# A Nanobody Against Pyrroline-5-Carboxylate Reductase, Mutation by Mutation

The target is the catalytic N-terminal domain-containing protein pyrroline-5-carboxylate reductase from Actinomycetes. Residues in both chains are numbered sequentially as shown.

Target sequence: MRIGILGAGVMADALGTRWAAAGHELMVAGRTAEKAHALAQKWGGHAGDFREAAAFGDVVLIAVLYQGMSATLAEIGDALRGKPVIDCNNPVEVDRFTLVTAPGRAMARDIQDATGGQVVKAFNLCHARVWEMAPPLFDGRRLAVPYCTDHPAAAAVARQLIGDVGGEPVPVGDLRHAHNLEAMAAIVISLLFGGRDPSTVFNLVDAHPPT

Starting nanobody sequence: DVQLVESGGGLVQAGGSLRVSCAASGRTSRVILTGWFRQAPGKEREFVAAIDLLVNETYYADSVKGRFTISRDSAKNTVYLQMNSLKPEDTAVYYCAAATVKSYPKLLQGLGADYWGQGTQVTVSS

Computed backbone of the complex, before any changes:
């Protein structure tokens, strides 16, 4: 399918590289035209501005940092209306590692309300480099990618794109759960910023190890 | 649609402080930026301050930076402008303004907004 990618950072690179390898056609936009062109060249895809990339996609990945979200959404106008949108953002300020959103609100919900897009919260719980492992296997099993959305059609698209990067799609409910996923990310980011080994963060260990 | 109601205007001595409020109601979920403009008699309406409700960033005109503070109470759907060290030049009608994605850049440029309040008078006596 055609994938619009908004942002040219590490997450865009990691996911876009896997999606290009899976045969999807990509258009990327970024604040730095040079970074967007470099990714497009790497993938054999296209570079454009934010409005062009949003209009190009059958699905759109929002991979801009939360600080630039409002300016980006204003630039793309109504191009996301009715379209599947994957939001991988973590609206976590790095002073206290708390959410910047209103209490109980998810940024994924705010994006959906502002744009009319069919937002899926996904890909927010692990570092972008995990997707460079191709596939990310842990004890021979694919990494779980929890996702939530109000829209069954957007869910189907997200399941395909999660599968295409080697992840295991795990539905966790409607978009009310996006706040839970964003809050989990705040804790994960806090632990990693504190210098903890990524391999020990958020381990749900089996009390009965194999013999 | 979206209704904006200002309150808290009044008369204050130079060097004093005043807080004005903007309560929003109606279809507010699409509003991503709320701010303040002011208009003195015989002058054009000018930008004062704004707060981005999505990302929690604030913006100030140079003439008020360091003296005015914009803030929000999400539970009350209300935006505040705390005005300290007031000068007679701050005397104006203060208007609340709001933008969706459509007018976001216009509001920050001081050129307009999607929604306007009725205004509240602030008078600073010498």
């Amino acid at each position: 399918m055609r994938i619009g990618i908004l942002g040219a950072g590490v997450m865009a690179d990691a996911l876009g590289t896997r999606w290009a390898a899976a045969g999807h056609e990509l258009m990327v936009a970024g604040r730095t035209a040079e970074k967007a062109h470099a990714l497009a060249q790497k993938w054999g895809g296209h570079a454009g501005d934010f409005r062009e990339a949003a209009a190009f996609g059958d699905v759109v990945l929002i991979a801009v940092l939360y600080q630039g979200m409002s300016a980006t959404l204003a630039e793309i106008g109504d191009a996301l209306r009715g379209k599947p949108v994957i939001d991988c953002n973590n609206p976590v300020e790095v002073d206290r590692f708390t959410l910047v959103t209103a209490p109980g609100r998810a940024m994924a919900r705010d994006i959906q309300d502002a744009t009319g897009g069919q937002v899926v919260k996904a890909f927010n719980l692990c570092h972008a480099r995990v997707w460079e492992m191709a596939p990310p296997l842990f004890d021979g099993r694919r990494l779980a990618v929890p996702y939530c959305t109000d829209h069954p059609a957007a869910a189907a698209v997200a399941r395909q794109l999660i599968g295409d990067v080697g992840g295991e799609p795990v539905p966790v409910g409607d978009l009310r759960h996006a706040h839970n996923l964003e809050a989990m990310a705040a804790i994960v980011i806090s632990l990693l910023f504190g210098g903890r080994d990524p391999s020990t963060v958020f381990n749900l260990v089996d009390a009965h190890p194999p013999t | 649609d979206v209704q904006l109601v200002e309150s808290g205007g009044g008369l204050v001595q130079a060097g004093g402080s005043l807080r004005v409020s903007c309560a929003a109601s109606g279809r507010t979920s699409r509003v991503i930026l709320t701010g303040w403009f002011r208009q003195a008699p015989g002058k054009e309406r000018e930008f004062v301050a704004a707060i981005d409700l999505l990302v929690n960033e604030t913006y100030y005109a140079d003439s008020v930076k360091g003296r005015f503070t914009i803030s929000r109470d999400s539970a009350k759907n209300t935006v505040y402008l705390q005005m300290n060290s007031l000068k007679p030049e701050d005397t104006a009608v203060y208007y609340c303004a709001a933008a969706t994605v459509k007018s976001y850049p216009k509001l920050l440029q001081g050129l307009g907004a999607d929604y306007w309040g009725q205004g509240t008078q602030v008078t600073v006596s010498s």

Every structure and every verdict on binding below comes from computed prediction; none has been measured at the bench.

## 1. L54Y and Y104H

Both mutations fall in binding loops. In CDR2, the binder's Leu54 lies against the target's Met69, Ser70, Met107 and Asp110. In CDR3, its Tyr104 covers the target's Ser70 and Ala74.

The pair is strongly disfavored by the calculation, and the starting design remains the best design so far. The model finds no dependable placement for either new side chain. Tyrosine's bulkier, polar-tipped ring may suit leucine's place poorly, but the trial cannot separate the two changes.

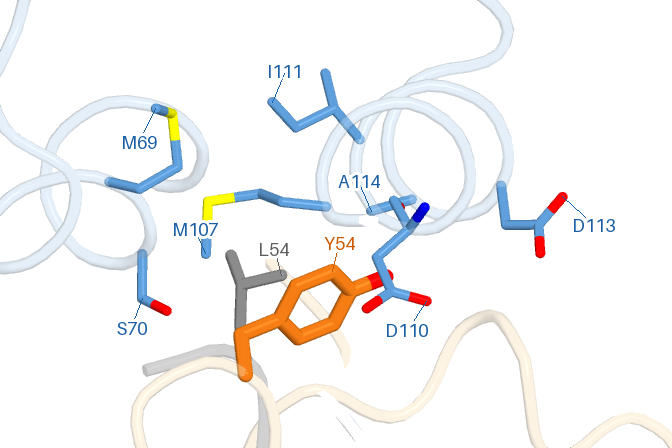
Close-up of L54Y, laid onto the earlier design's pose, with the old side chain gray, the new one orange and target residues including Met69, Ser70, Met107 and Asp110 blue. Only one of the repeated predictions is pictured each time, with dashes for its possible hydrogen bonds; a bond that most other predictions lack is treated as absent in the text.

## 2. D52Y and P105F

The binder's Asp52, in CDR2, hydrogen-bonds to the target's Ser70. Pro105, in CDR3, makes only slight contact with the target's Ala74. Each gives way to a large aromatic residue.

Predicted binding is greatly reduced, so neither mutation is kept. The interface is no longer modelled with confidence. One likely factor is the loss of the small, charged aspartate beside Ser70, though P105F may contribute too.

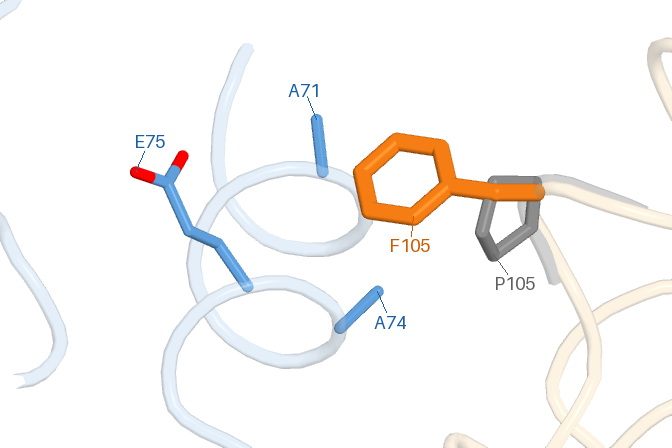
Close-up of P105F, laid onto the earlier design's pose, with the target's Ala71, Ala74 and Glu75.

## 3. L54F

This mutation stands alone. Leu54 of the binder again starts out against the target's Met69, Ser70, Met107 and Asp110, and phenylalanine replaces it.

The variant ranks far worse than the best design so far, which stays in place. No reliable pose emerges. Phenylalanine is as greasy as leucine, so lost hydrophobicity is an unlikely cause; the size and flatness of the aromatic ring are more plausible ones.

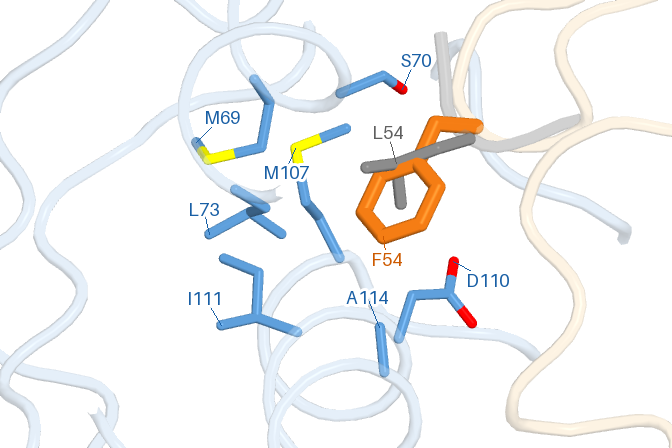
Close-up of L54F among target residues including Met69, Ser70, Met107 and Asp110.

## 4. S29K and L54Q

Ser29, in CDR1 of the binder, rests against the target's Asp113, and lysine would place a positive charge near that acid. At position 54, glutamine keeps a moderate size but swaps leucine's greasy surface for a polar amide.

The combination scores far below the best design so far and is dropped. Neither new residue has a trustworthy placement. The polar glutamine probably fits badly between the target's two methionines, although S29K could also be at fault.

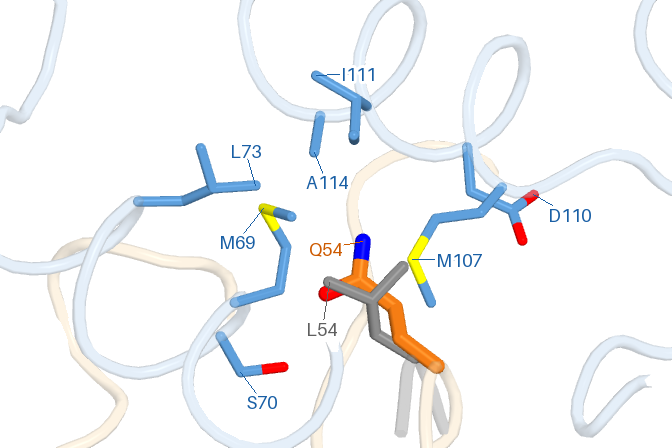
Close-up of L54Q, laid onto the earlier design's pose, with target residues including Met69, Ser70, Met107 and Asp110.

## 5. R30E, D52S and Y104F

Arg30, in CDR1 of the binder, lightly touches the target's Asp113. Asp52 holds its hydrogen bond to the target's Ser70, and Tyr104 lies on Ser70 and Ala74. The mutations reverse a charge, shorten an acid to a small alcohol and remove a hydroxyl.

By the calculation this trio is much worse, and the best design so far is unchanged. The pose becomes uncertain at all three positions. Glutamate near Asp113 would bring two negative charges together, a plausible penalty, but the three effects cannot be untangled.

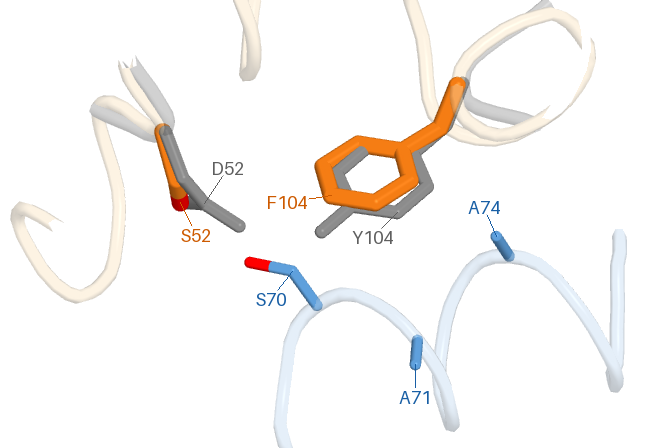
Close-up of Y104F and D52S, laid onto the earlier design's pose, with the target's Ser70, Ala71 and Ala74.

## 6. Y104H and P105D

Two neighbors in CDR3 change. The binder's Tyr104 covers the target's Ser70 and Ala74, while Pro105 only grazes Ala74.

Predicted binding is essentially unchanged, so the best design so far carries on without these mutations. His104 still lies against Ser70 and Ala74, and Asp105 still grazes Ala74. Histidine is also a flat, partly polar ring, which may be why it can stand in here. Leu54 nevertheless loses its packing on the target's Met69, Ser70 and Met107, and the contacts do not explain why that costs so little.

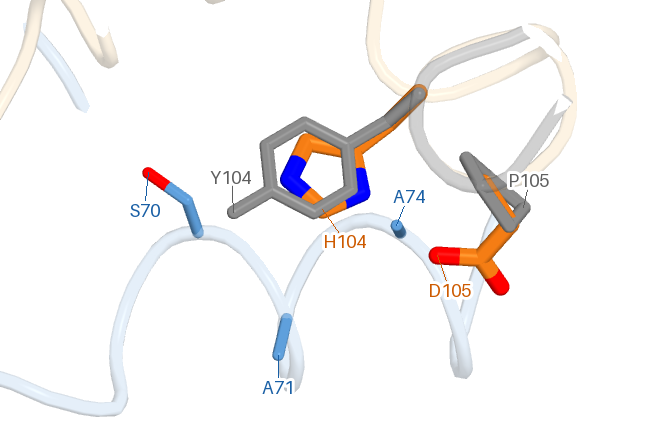
Close-up of Y104H and P105D with the target's Ser70, Ala71 and Ala74.

## 7. I32T and Y104N

Ile32, in CDR1 of the binder, has light contact with the target's Ser70 and Ala114. Tyr104 makes its fuller contact with Ser70 and Ala74. Both replacements are smaller and more polar.

The pair is heavily disfavored by the calculation and goes no further. Thr32 keeps only a light touch on Ala114, Asn104 only a light touch on Ser70, and Leu54 loses the target's Met107. Asparagine probably offers too little surface to replace the tyrosine ring, though I32T shares the blame.

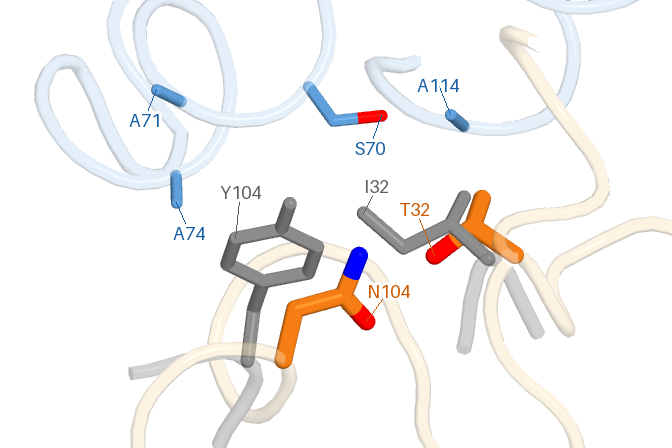
Close-up of Y104N and I32T with the target's Ser70, Ala71, Ala74 and Ala114.

## 8. L54I and V55S

In CDR2, leucine becomes its isomer isoleucine at position 54, beside the target's Met69, Ser70, Met107 and Asp110. Next to it, the binder's Val55 packs against the target's Tyr66 and becomes a small, polar serine.

This variant ranks better and becomes the best design so far. Ile54 keeps Met69, Met107 and Asp110, and Ser55 stays on Tyr66. Elsewhere, Ile32 now packs on Ser70, Tyr104 reaches Ala71, and the side chain of Asn56 hydrogen-bonds to the backbone of the target's Val100. These added contacts plausibly account for the gain, which belongs to the pair.

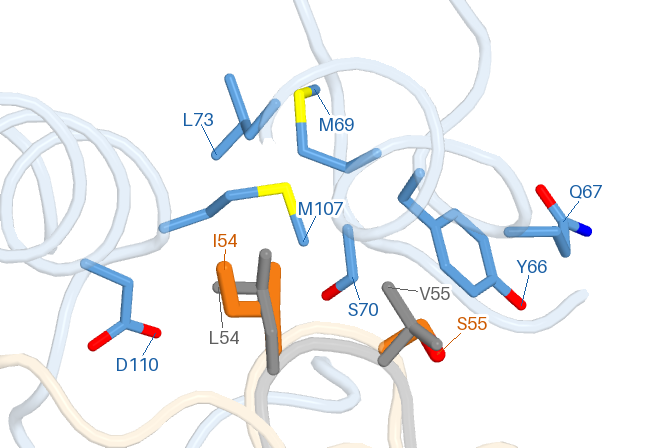
Close-up of L54I and V55S with target residues including Tyr66, Met69, Met107 and Asp110.

## 9. I54N and S55A

The same two positions change again. The binder's Ile54 sits on the target's Met69, Met107 and Asp110, and Ser55 on Tyr66. Asparagine brings polarity to the first position; alanine removes a hydroxyl from the second.

Predicted binding is sharply reduced, and the best design so far keeps Ile54 and Ser55. The model gives no secure pose. A polar amide is likely a poor partner for the methionines, though the contribution of S55A remains unknown.

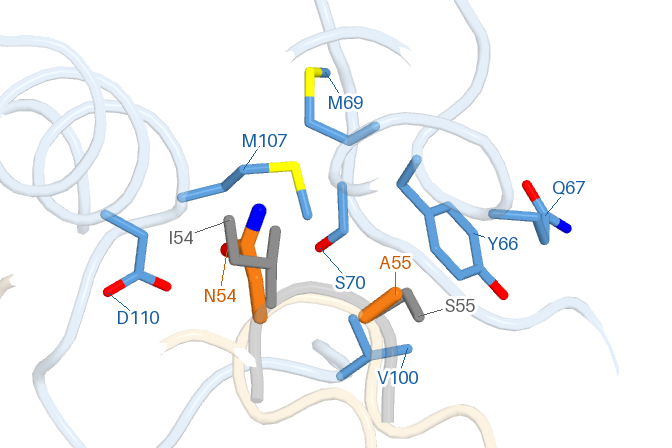
Close-up of I54N and S55A, laid onto the earlier design's pose, with target residues including Tyr66, Met69, Met107 and Asp110.

## 10. R30S and D52R

The binder's Arg30 lies near the target's Arg81, a pairing of like charges that serine would remove. Asp52, hydrogen-bonded to the target's Ser70, becomes a long, positively charged arginine.

The result scores far below the best design so far, which stands. Confidence in the pose is lost. Replacing a short acid with a long base probably disrupts the contact at Ser70; whether R30S helps or harms is hidden by the pairing.

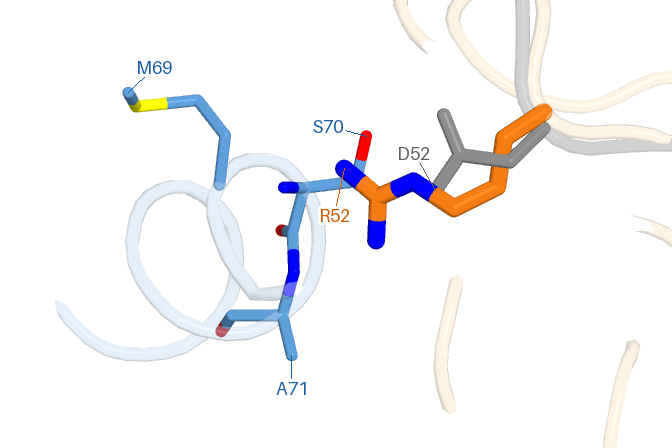
Close-up of D52R, laid onto the earlier design's pose, with the target's Met69, Ser70 and Ala71.

## 11. V101A, Y104R and P105M

Three CDR3 residues change. The binder's Val101 packs on the target's Leu73 and Ala74, Tyr104 covers Ser70, Ala71 and Ala74, and Pro105 brushes Ala74.

The calculation ranks this trio far worse, and none of it is retained. No new side chain is placed with confidence. Charged, flexible arginine is probably a weak substitute for tyrosine's ring against the alanines, but trimming Val101 may matter as well.

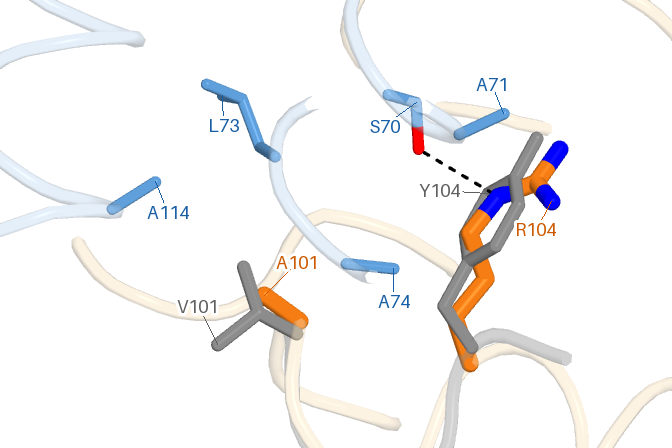
Close-up of Y104R and V101A with the target's Ser70, Ala71, Leu73, Ala74 and Ala114.

## 12. I54M, S55G and N56D

Three consecutive CDR2 residues change. The binder's Ile54 packs on the target's Met69, Met107 and Asp110, Ser55 meets Tyr66, and Asn56 hydrogen-bonds to the backbone of Val100.

Again the variant is strongly disfavored, leaving the best design so far as it was. The predicted interface loses its certainty. Glycine has no side chain to offer Tyr66, one plausible cost among three that cannot be told apart.

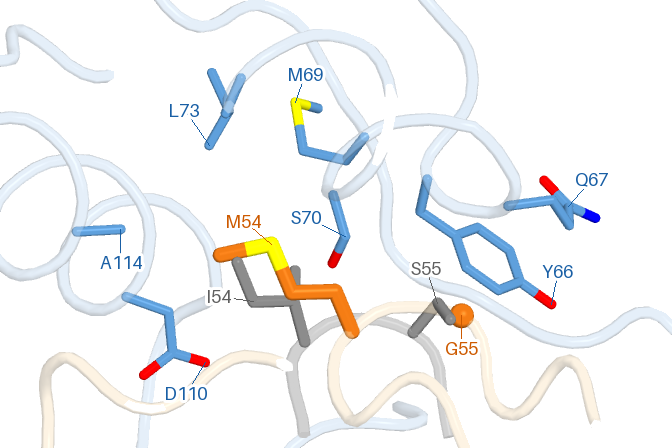
Close-up of I54M and S55G with target residues including Tyr66, Met69, Ser70 and Asp110.

## 13. S29N and N56I

In CDR1, the binder's Ser29 lies against the target's Asp113 and becomes the larger asparagine. In CDR2, Asn56, bonded to the backbone of the target's Val100, becomes greasy isoleucine.

The pair ranks worse, by a clear but not drastic margin, and is set aside. Asn29 remains on Asp113. Ile56 packs on Val100 but cannot make the side-chain hydrogen bond, and Ser55 loses Tyr66. The missing bond is a reasonable suspect.

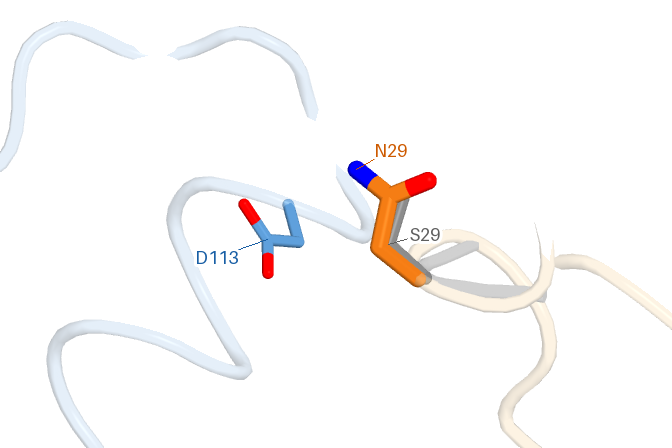
Close-up of S29N with the target's Asp113.

## 14. E57K

One residue changes, at the end of the CDR2 contact region. The binder's Glu57 barely reaches the target's Gln67, and lysine reverses its charge.

The mutation is favored by the calculation and joins the best design so far. Lys57 has no lasting contact with the target, so the contacts do not explain the improvement.

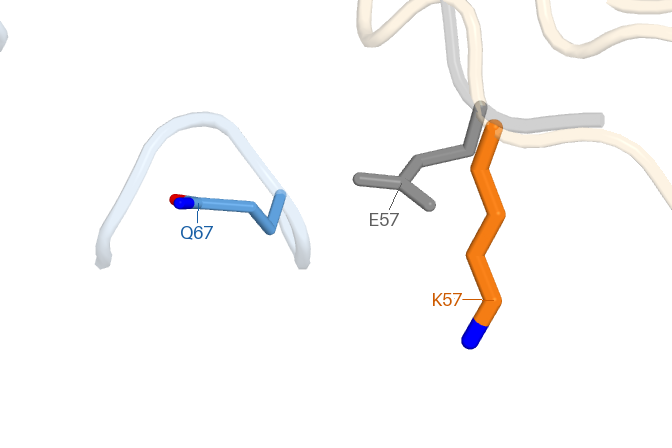
Close-up of E57K with the target's Gln67.

## 15. I54L, S103G and P105N

At position 54, isoleucine returns to leucine beside the target's Met69, Met107 and Asp110. In CDR3, the binder's Ser103 has no steady target contact, and Pro105 only skims Ala74.

Together the three score above the previous best and are carried forward. Leu54 keeps the same three partners, Gly103 still makes no steady contact, and Asn105 still skims Ala74. With the listed contacts unchanged, the source of the gain stays open.

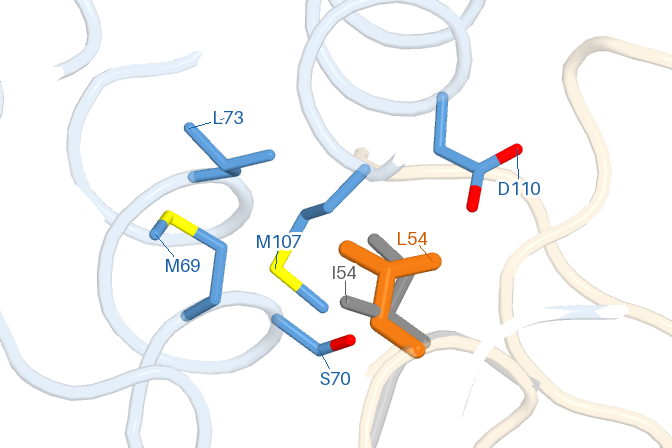
Close-up of I54L with the target's Met69, Ser70, Leu73, Met107 and Asp110.

## The final design

The variant from trial 15 is the best overall, and it ranks far better than the start. It differs from the start by V55S, E57K, S103G and P105N, with leucine back at position 54.

Final nanobody sequence: DVQLVESGGGLVQAGGSLRVSCAASGRTSRVILTGWFRQAPGKEREFVAAIDLLSNKTYYADSVKGRFTISRDSAKNTVYLQMNSLKPEDTAVYYCAAATVKGYNKLLQGLGADYWGQGTQVTVSS

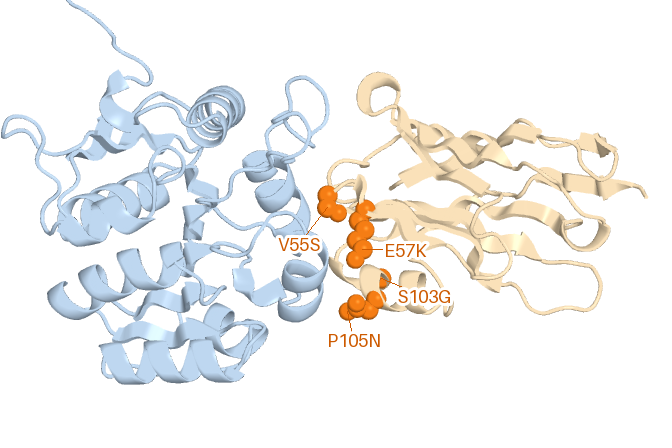
The whole final complex, with the target pale blue, the binder pale orange and the side chains that differ from the start as orange spheres.

## What this target wants from a binder

The predictions favor a greasy, branched side chain at binder position 54, facing the target's Met69, Met107 and Asp110. Leucine and isoleucine both serve; phenylalanine fails on its own, while tyrosine, glutamine, asparagine and methionine fail only in combinations.

Around it, the predictions favor keeping Asp52 for the target's Ser70 and Asn56 for the backbone of Val100. Every replacement tried at either position sits in a losing combination. Serine at 55, against Tyr66 and Gln67, belongs to a winning pair, whereas alanine and glycine appear in losing sets. Lysine at 57 is favored over glutamate on its own evidence, for reasons unknown.

In CDR3, Tyr104 suits the small surface of Ser70, Ala71 and Ala74. Histidine is tolerated alongside P105D, but asparagine, arginine and phenylalanine occur in failures. Val101 adds greasy contact with Leu73, Ala74 and Ala114. Glycine at 103 and asparagine at 105 come with a gain that cannot be divided between them.

In CDR1, Ser29 beside Asp113 and Ile32 beside Ser70 are the safer choices, though no trial tests either alone. Above all, the predictions advise against bulky rings or polar amides at 54, and against altering several contact residues at once.